User: This binder covers a mostly helical patch of the bacterial CRISPR-associated endoribonuclease Cas2, along with a few nearby strand residues.

Target sequence: MDVLLTYDIADTSKSGAARLRRLSAVCERYGQRIQFSVFQFRFSPTRLARLISEVEDVIDHQQDSVILYRFPDNIEKFANHLGRPQQKGLGEPWMV

Starting minibinder, 83 residues: SDTQRSYLEKDDDGISALLEITWISADGRQRIYLVATATKNDDGSIDYESGVVPRGKATERLRRVTRELEEEARRRLRELLNQ

How do they meet?

Model: The binder lays four strands across that patch. All structures and binding effects here are computed, not measured. Each design is an edit of the template, meaning the best binder so far, and is compared with it.

User: Binder Tyr33, on strand 3, rests against target Ile52, Ser53 and Glu56. With Y33L, would you expect a stronger or weaker binder?

Model: Much weaker, in the prediction. No reliable pose emerges, so Leu33's contacts are unknown. Leucine probably cannot cover the stretch of helix that the flat ring spans.

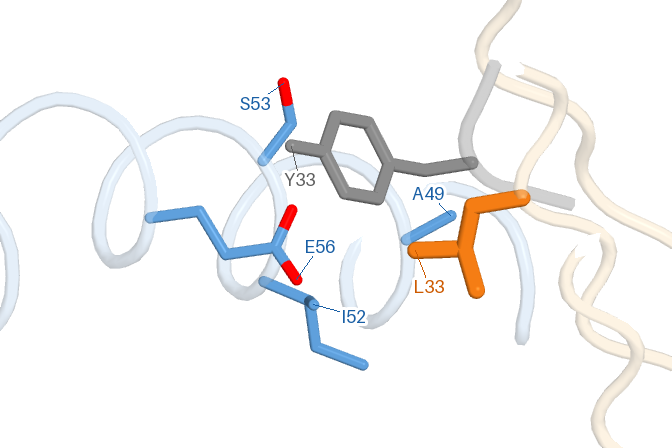
Y33L, with the old side chain gray, the new one orange, and target Ala49, Ile52, Ser53 and Glu56 blue. Dashes in these pictures mark polar contacts in a single prediction; the text follows the consensus of the predictions, so the two can differ.

User: Binder Val35, on the same strand, nestles against target Pro45, Leu48 and Ala49. Would V35A be preferred over the template?

Model: No, the template is predicted to bind far better. The design's placement is uncertain, but losing two methyl groups likely leaves this nonpolar patch underfilled.

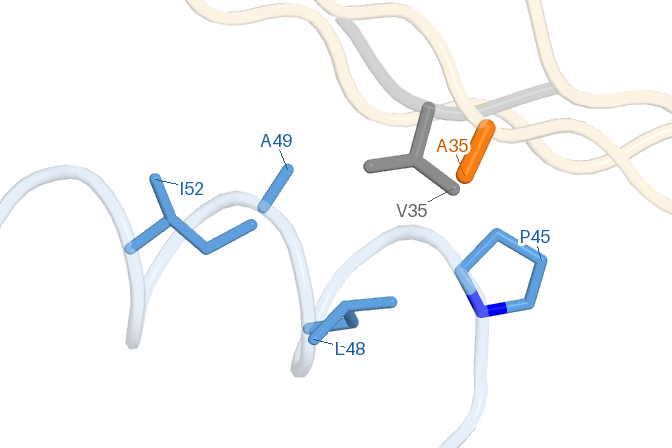
V35A beside target Pro45, Leu48, Ala49 and Ile52.

User: Binder Glu20, on strand 2, forms a salt bridge with target Arg70. True or false: E20Y changes predicted binding very little.

Model: False; predicted binding deteriorates sharply, with no dependable pose. A bulky, rigid ring may not fit here.

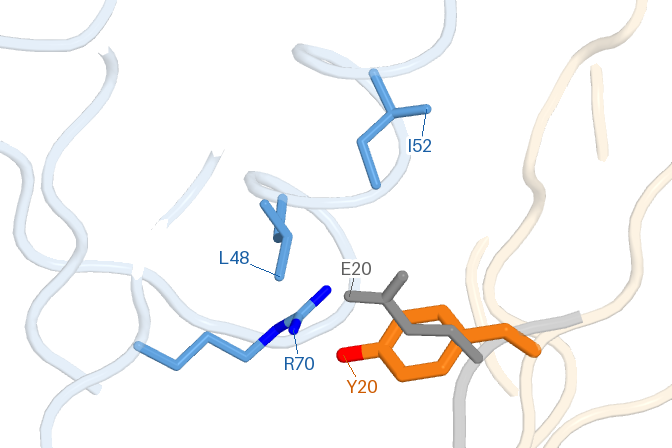
E20Y overlaid on the template's pose, near target Leu48, Ile52 and Arg70.

User: Binder Arg55, on strand 4, hydrogen-bonds to target Ser53 and pairs with target Asp57. Is R55L an improvement?

Model: No, a large predicted regression, leaving the docking unresolved. Leucine offers neither a charge nor a side-chain hydrogen bond, which plausibly explains the loss.

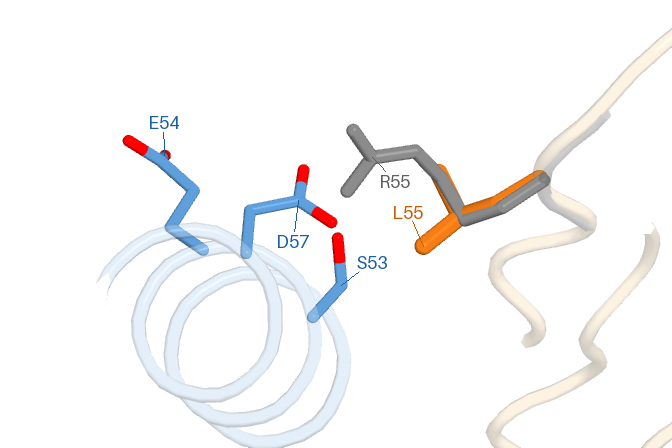
R55L overlaid on the template's pose, near target Ser53, Glu54 and Asp57.

User: Back to binder Tyr33, lying on target Ile52, Ser53 and Glu56. True or false: Y33R makes a weaker binder.

Model: True, it is predicted to be far weaker, with no trustworthy arrangement. Arginine could in principle pair with target Glu56, but its flexible chain seems a poor substitute for the ring.

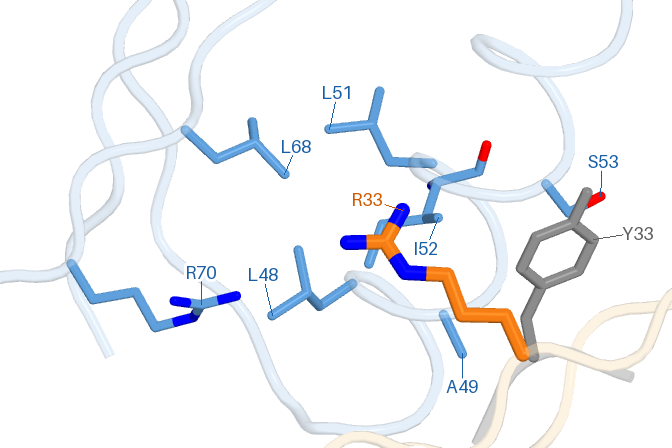
Y33R overlaid on the template's pose, with target residues including Ile52, Ser53 and Arg70.

User: Binder Arg31, on strand 3, makes a salt bridge with target Glu56. Does R31Y leave binding intact?

Model: No, it severely impairs modelled binding, and the pose is in doubt. A neutral ring may suit this acidic spot less than a long, positive side chain.

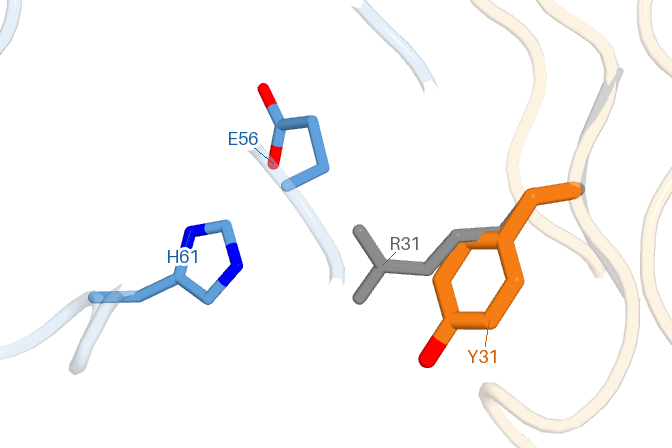
R31Y overlaid on the template's pose, near target Glu56 and His61.

User: Binder Thr37, on strand 3, only grazes target Met1 and Pro45. Would you call T37Y a stronger or weaker binder?

Model: Weaker, as predicted here, and without a clear pose. Threonine's faint contacts explain little, though tyrosine may be too large.

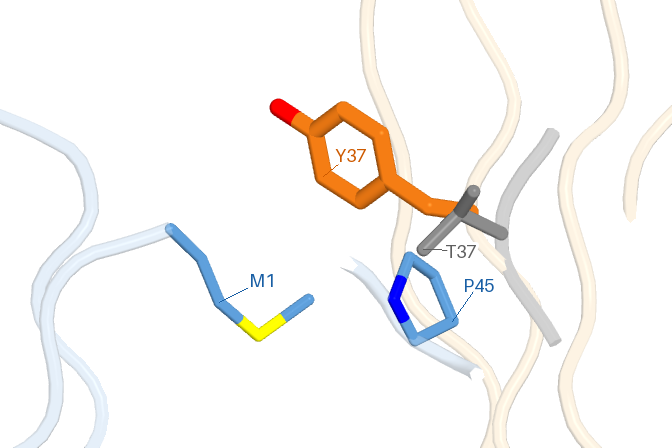
T37Y beside target Met1 and Pro45.

User: Y33W enlarges the binder ring that covers target Ile52, Ser53 and Glu56. Would it be preferred over the template?

Model: No, the template is expected to bind better. Trp33 cannot be placed reliably, but it costs less than leucine or arginine, perhaps because it retains a flat face.

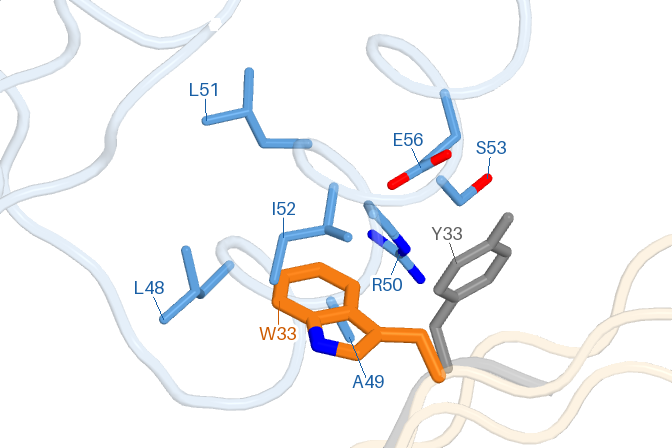
Y33W overlaid on the template's pose, with target residues including Ile52, Ser53 and Glu56.

User: Y33I puts a branched side chain where binder Tyr33 meets those same three residues. True or false: binding changes very little.

Model: False; computed binding deteriorates, and the pose is again uncertain. Contacts do not explain why isoleucine loses less than leucine. All four replacements suggest that tyrosine's particular shape, and possibly its hydroxyl, suits this helix.

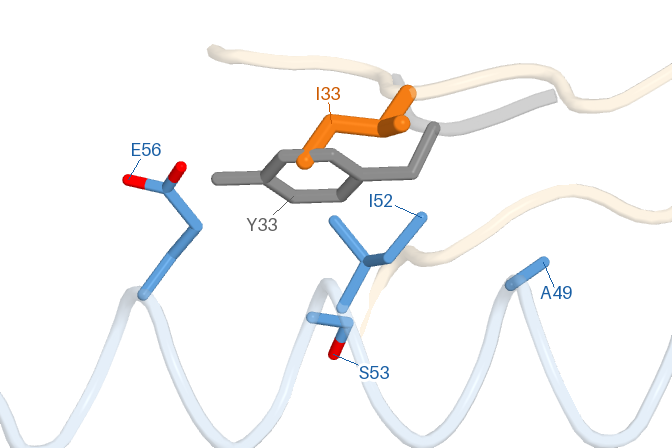
Y33I overlaid on the template's pose, near target Ala49, Ile52, Ser53 and Glu56.

User: Binder Glu20 still pairs with target Arg70. Does E20M represent an improvement?

Model: Yes, a predicted improvement, and it becomes the template. Met20 brushes target Ile52, while the salt bridge goes and binder Tyr7 stops leaning on target Arg70. That light contact hardly explains the gain, but a flexible nonpolar chain may fit where glutamate is too polar and tyrosine too bulky.

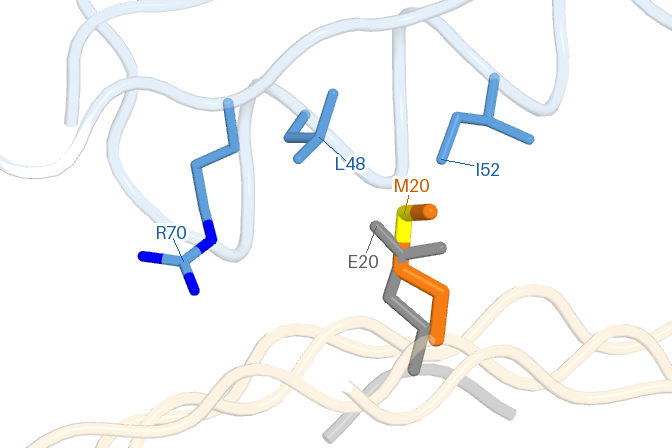
E20M beside target Leu48, Ile52 and Arg70.

User: Binder Asp12, in a loop, has no lasting contact with the target. True or false: D12P weakens binding.

Model: False, predicted binding strengthens, so D12P joins E20M in the template. Pro12 lightly meets target Pro72. Proline restricts the backbone and may hold the loop in a useful shape.

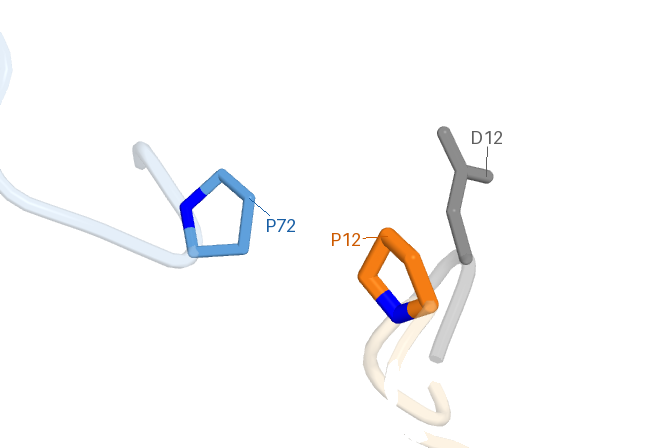
D12P beside target Pro72.

User: Its loop neighbour, binder Asp11, forms a salt bridge with target Arg70. Does D11N leave binding intact?

Model: No, predicted binding suffers badly, with no settled pose. Asparagine is nearly the same size but neutral, which points to the charge as what matters.

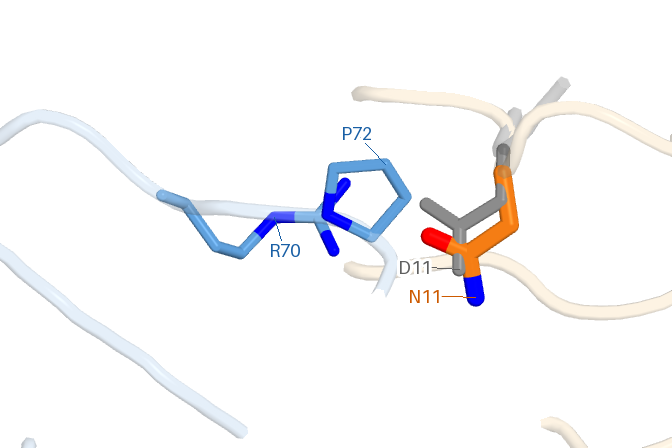
D11N overlaid on the template's pose, near target Arg70 and Pro72.

User: Binder Val35 sits against target Pro45, Leu48 and Ala49. If V35R were made, would the binder be stronger or weaker?

Model: Far weaker, by prediction, and its position is unclear. Arginine probably forces bulk and charge into a snug nonpolar site that alanine underfills.

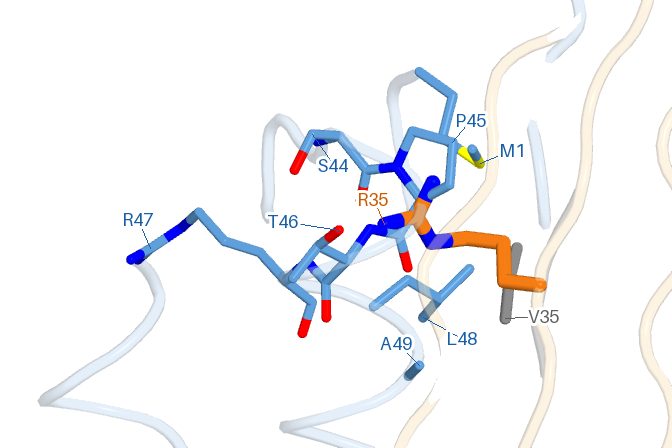
V35R overlaid on the template's pose, with target residues including Pro45, Leu48 and Ala49.

User: Binder Ser50, on strand 4, skims target Pro45 and Thr46. Would S50M be preferred over the template?

Model: No; their predicted binding is about equal, so the template stays. Met50 skims the same residues, suggesting that its extra length finds little to grip.

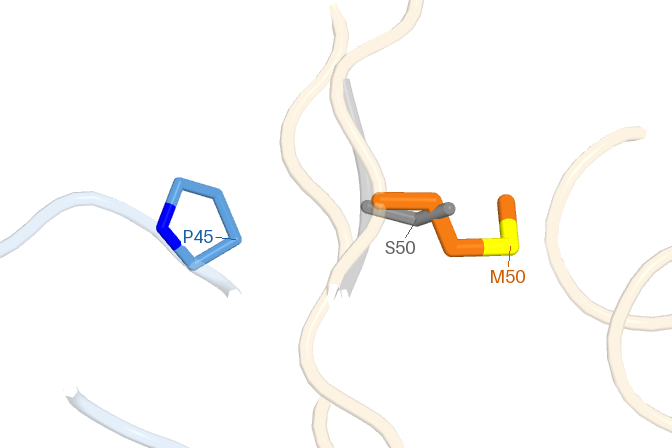
S50M beside target Pro45.

User: Binder Val53, on strand 4, presses against target Ala49 and Arg50. True or false: V53L changes binding very little.

Model: False; modelled binding worsens. Leu53 keeps target Arg50 but loses Ala49, although binder Tyr33 gains a hydrogen bond to target Glu56. Compact, strand-favoring valine seems the closer fit.

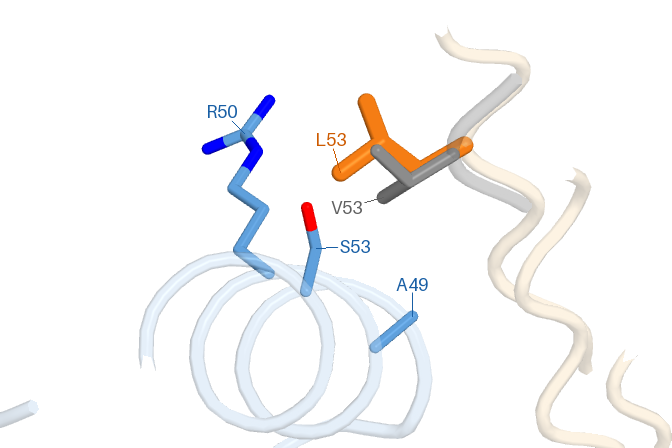
V53L beside target Ala49, Arg50 and Ser53.

User: Binder Leu18, on strand 2, lies against target Met1 and Arg70. Is L18F an improvement?

Model: Yes, predicted binding improves, and the template takes on L18F. Phe18 keeps both contacts and adds target Leu48. The broader nonpolar coverage apparently outweighs the loss of binder Arg31's salt bridge to target Glu56.

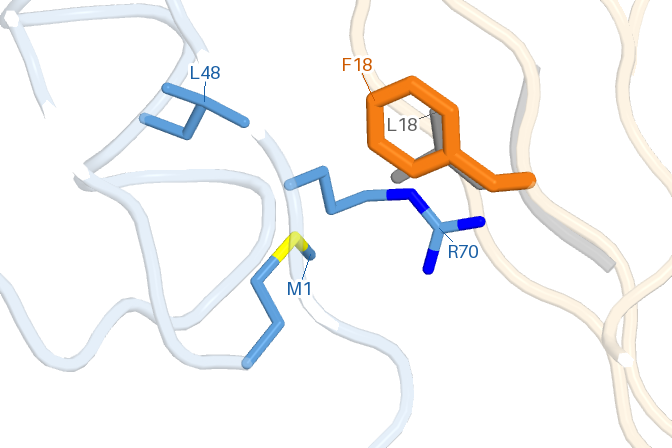
L18F beside target Met1, Leu48 and Arg70.

User: Binder Thr22, on strand 2, makes no consistent target contact. True or false: T22I makes a weaker binder.

Model: False; computed binding barely shifts, and the template is unchanged. Ile22 just reaches target Ile52, and binder Arg31 regains its bridge to target Glu56, but neither seems to add much.

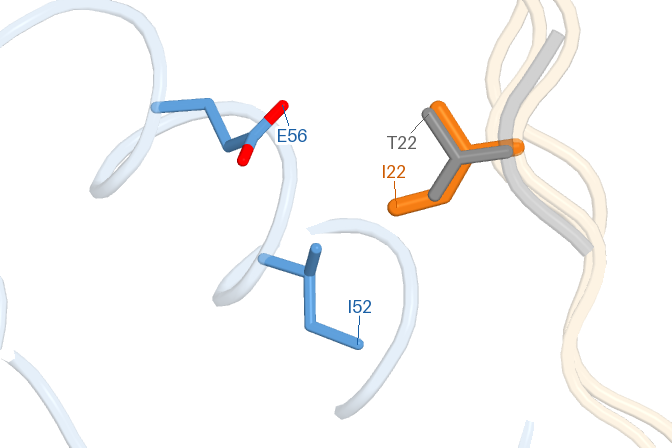
T22I beside target Ile52 and Glu56.

User: Binder Gly51, on strand 4, has glancing contact with target Pro45, Thr46 and Ala49. Does G51I leave binding intact?

Model: No, predicted binding falls steeply, and no convincing pose remains. The sheet probably passes too close to the target helix here to admit isoleucine.

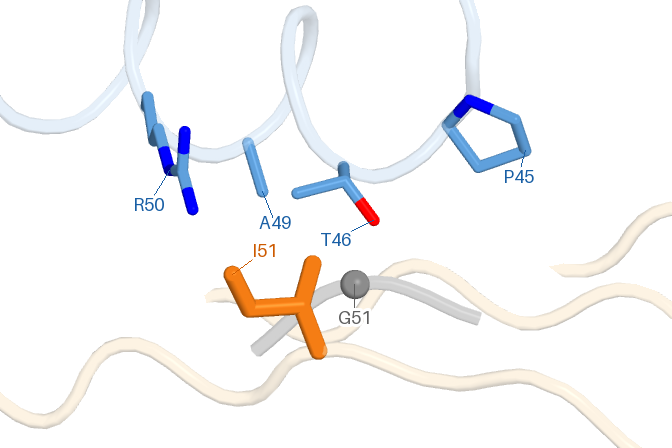
G51I beside target Pro45, Thr46, Ala49 and Arg50.

User: Which design is best overall?

Model: E20M+D12P+L18F, which is predicted to bind far better than the start and has a well-defined modelled interface.

Its sequence: SDTQRSYLEKDPDGISAFLMITWISADGRQRIYLVATATKNDDGSIDYESGVVPRGKATERLRRVTRELEEEARRRLRELLNQ

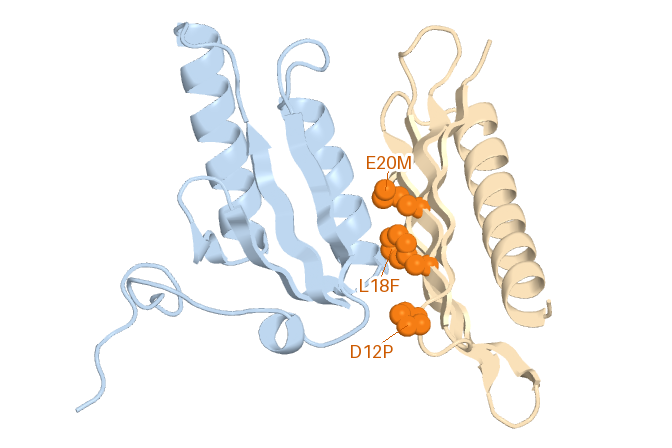
The final complex, with the target pale blue, the binder pale orange, and the side chains changed by E20M+D12P+L18F as orange spheres.

User: What does this target want from a binder?

Model: The predictions favor a closely fitted, largely nonpolar centre. On the binder, that means tyrosine at 33 across target Ile52, Ser53 and Glu56, and compact valines at 35 and 53 on either side of target Ala49. An aromatic ring at 18 spans target Met1, Leu48 and Arg70, while flexible methionine at 20 and loop proline at 12 rest on target Ile52 and Pro72, respectively.

Around that centre, they favor complementary charges: binder Asp11 pairs with target Arg70, and binder Arg55 with target Asp57. Binder Glu9 also pairs with target Arg70, and binder Glu49 lies on target Pro45, though no edit tests either. Not every salt bridge is needed, since the best design lacks those from binder positions 20 and 31.

They disfavor replacing binder Tyr33, shrinking Val35 or making it large and charged, lengthening Val53, removing the charge at 11 or 55, placing tyrosine at 20, 31 or 37, and adding bulk at Gly51.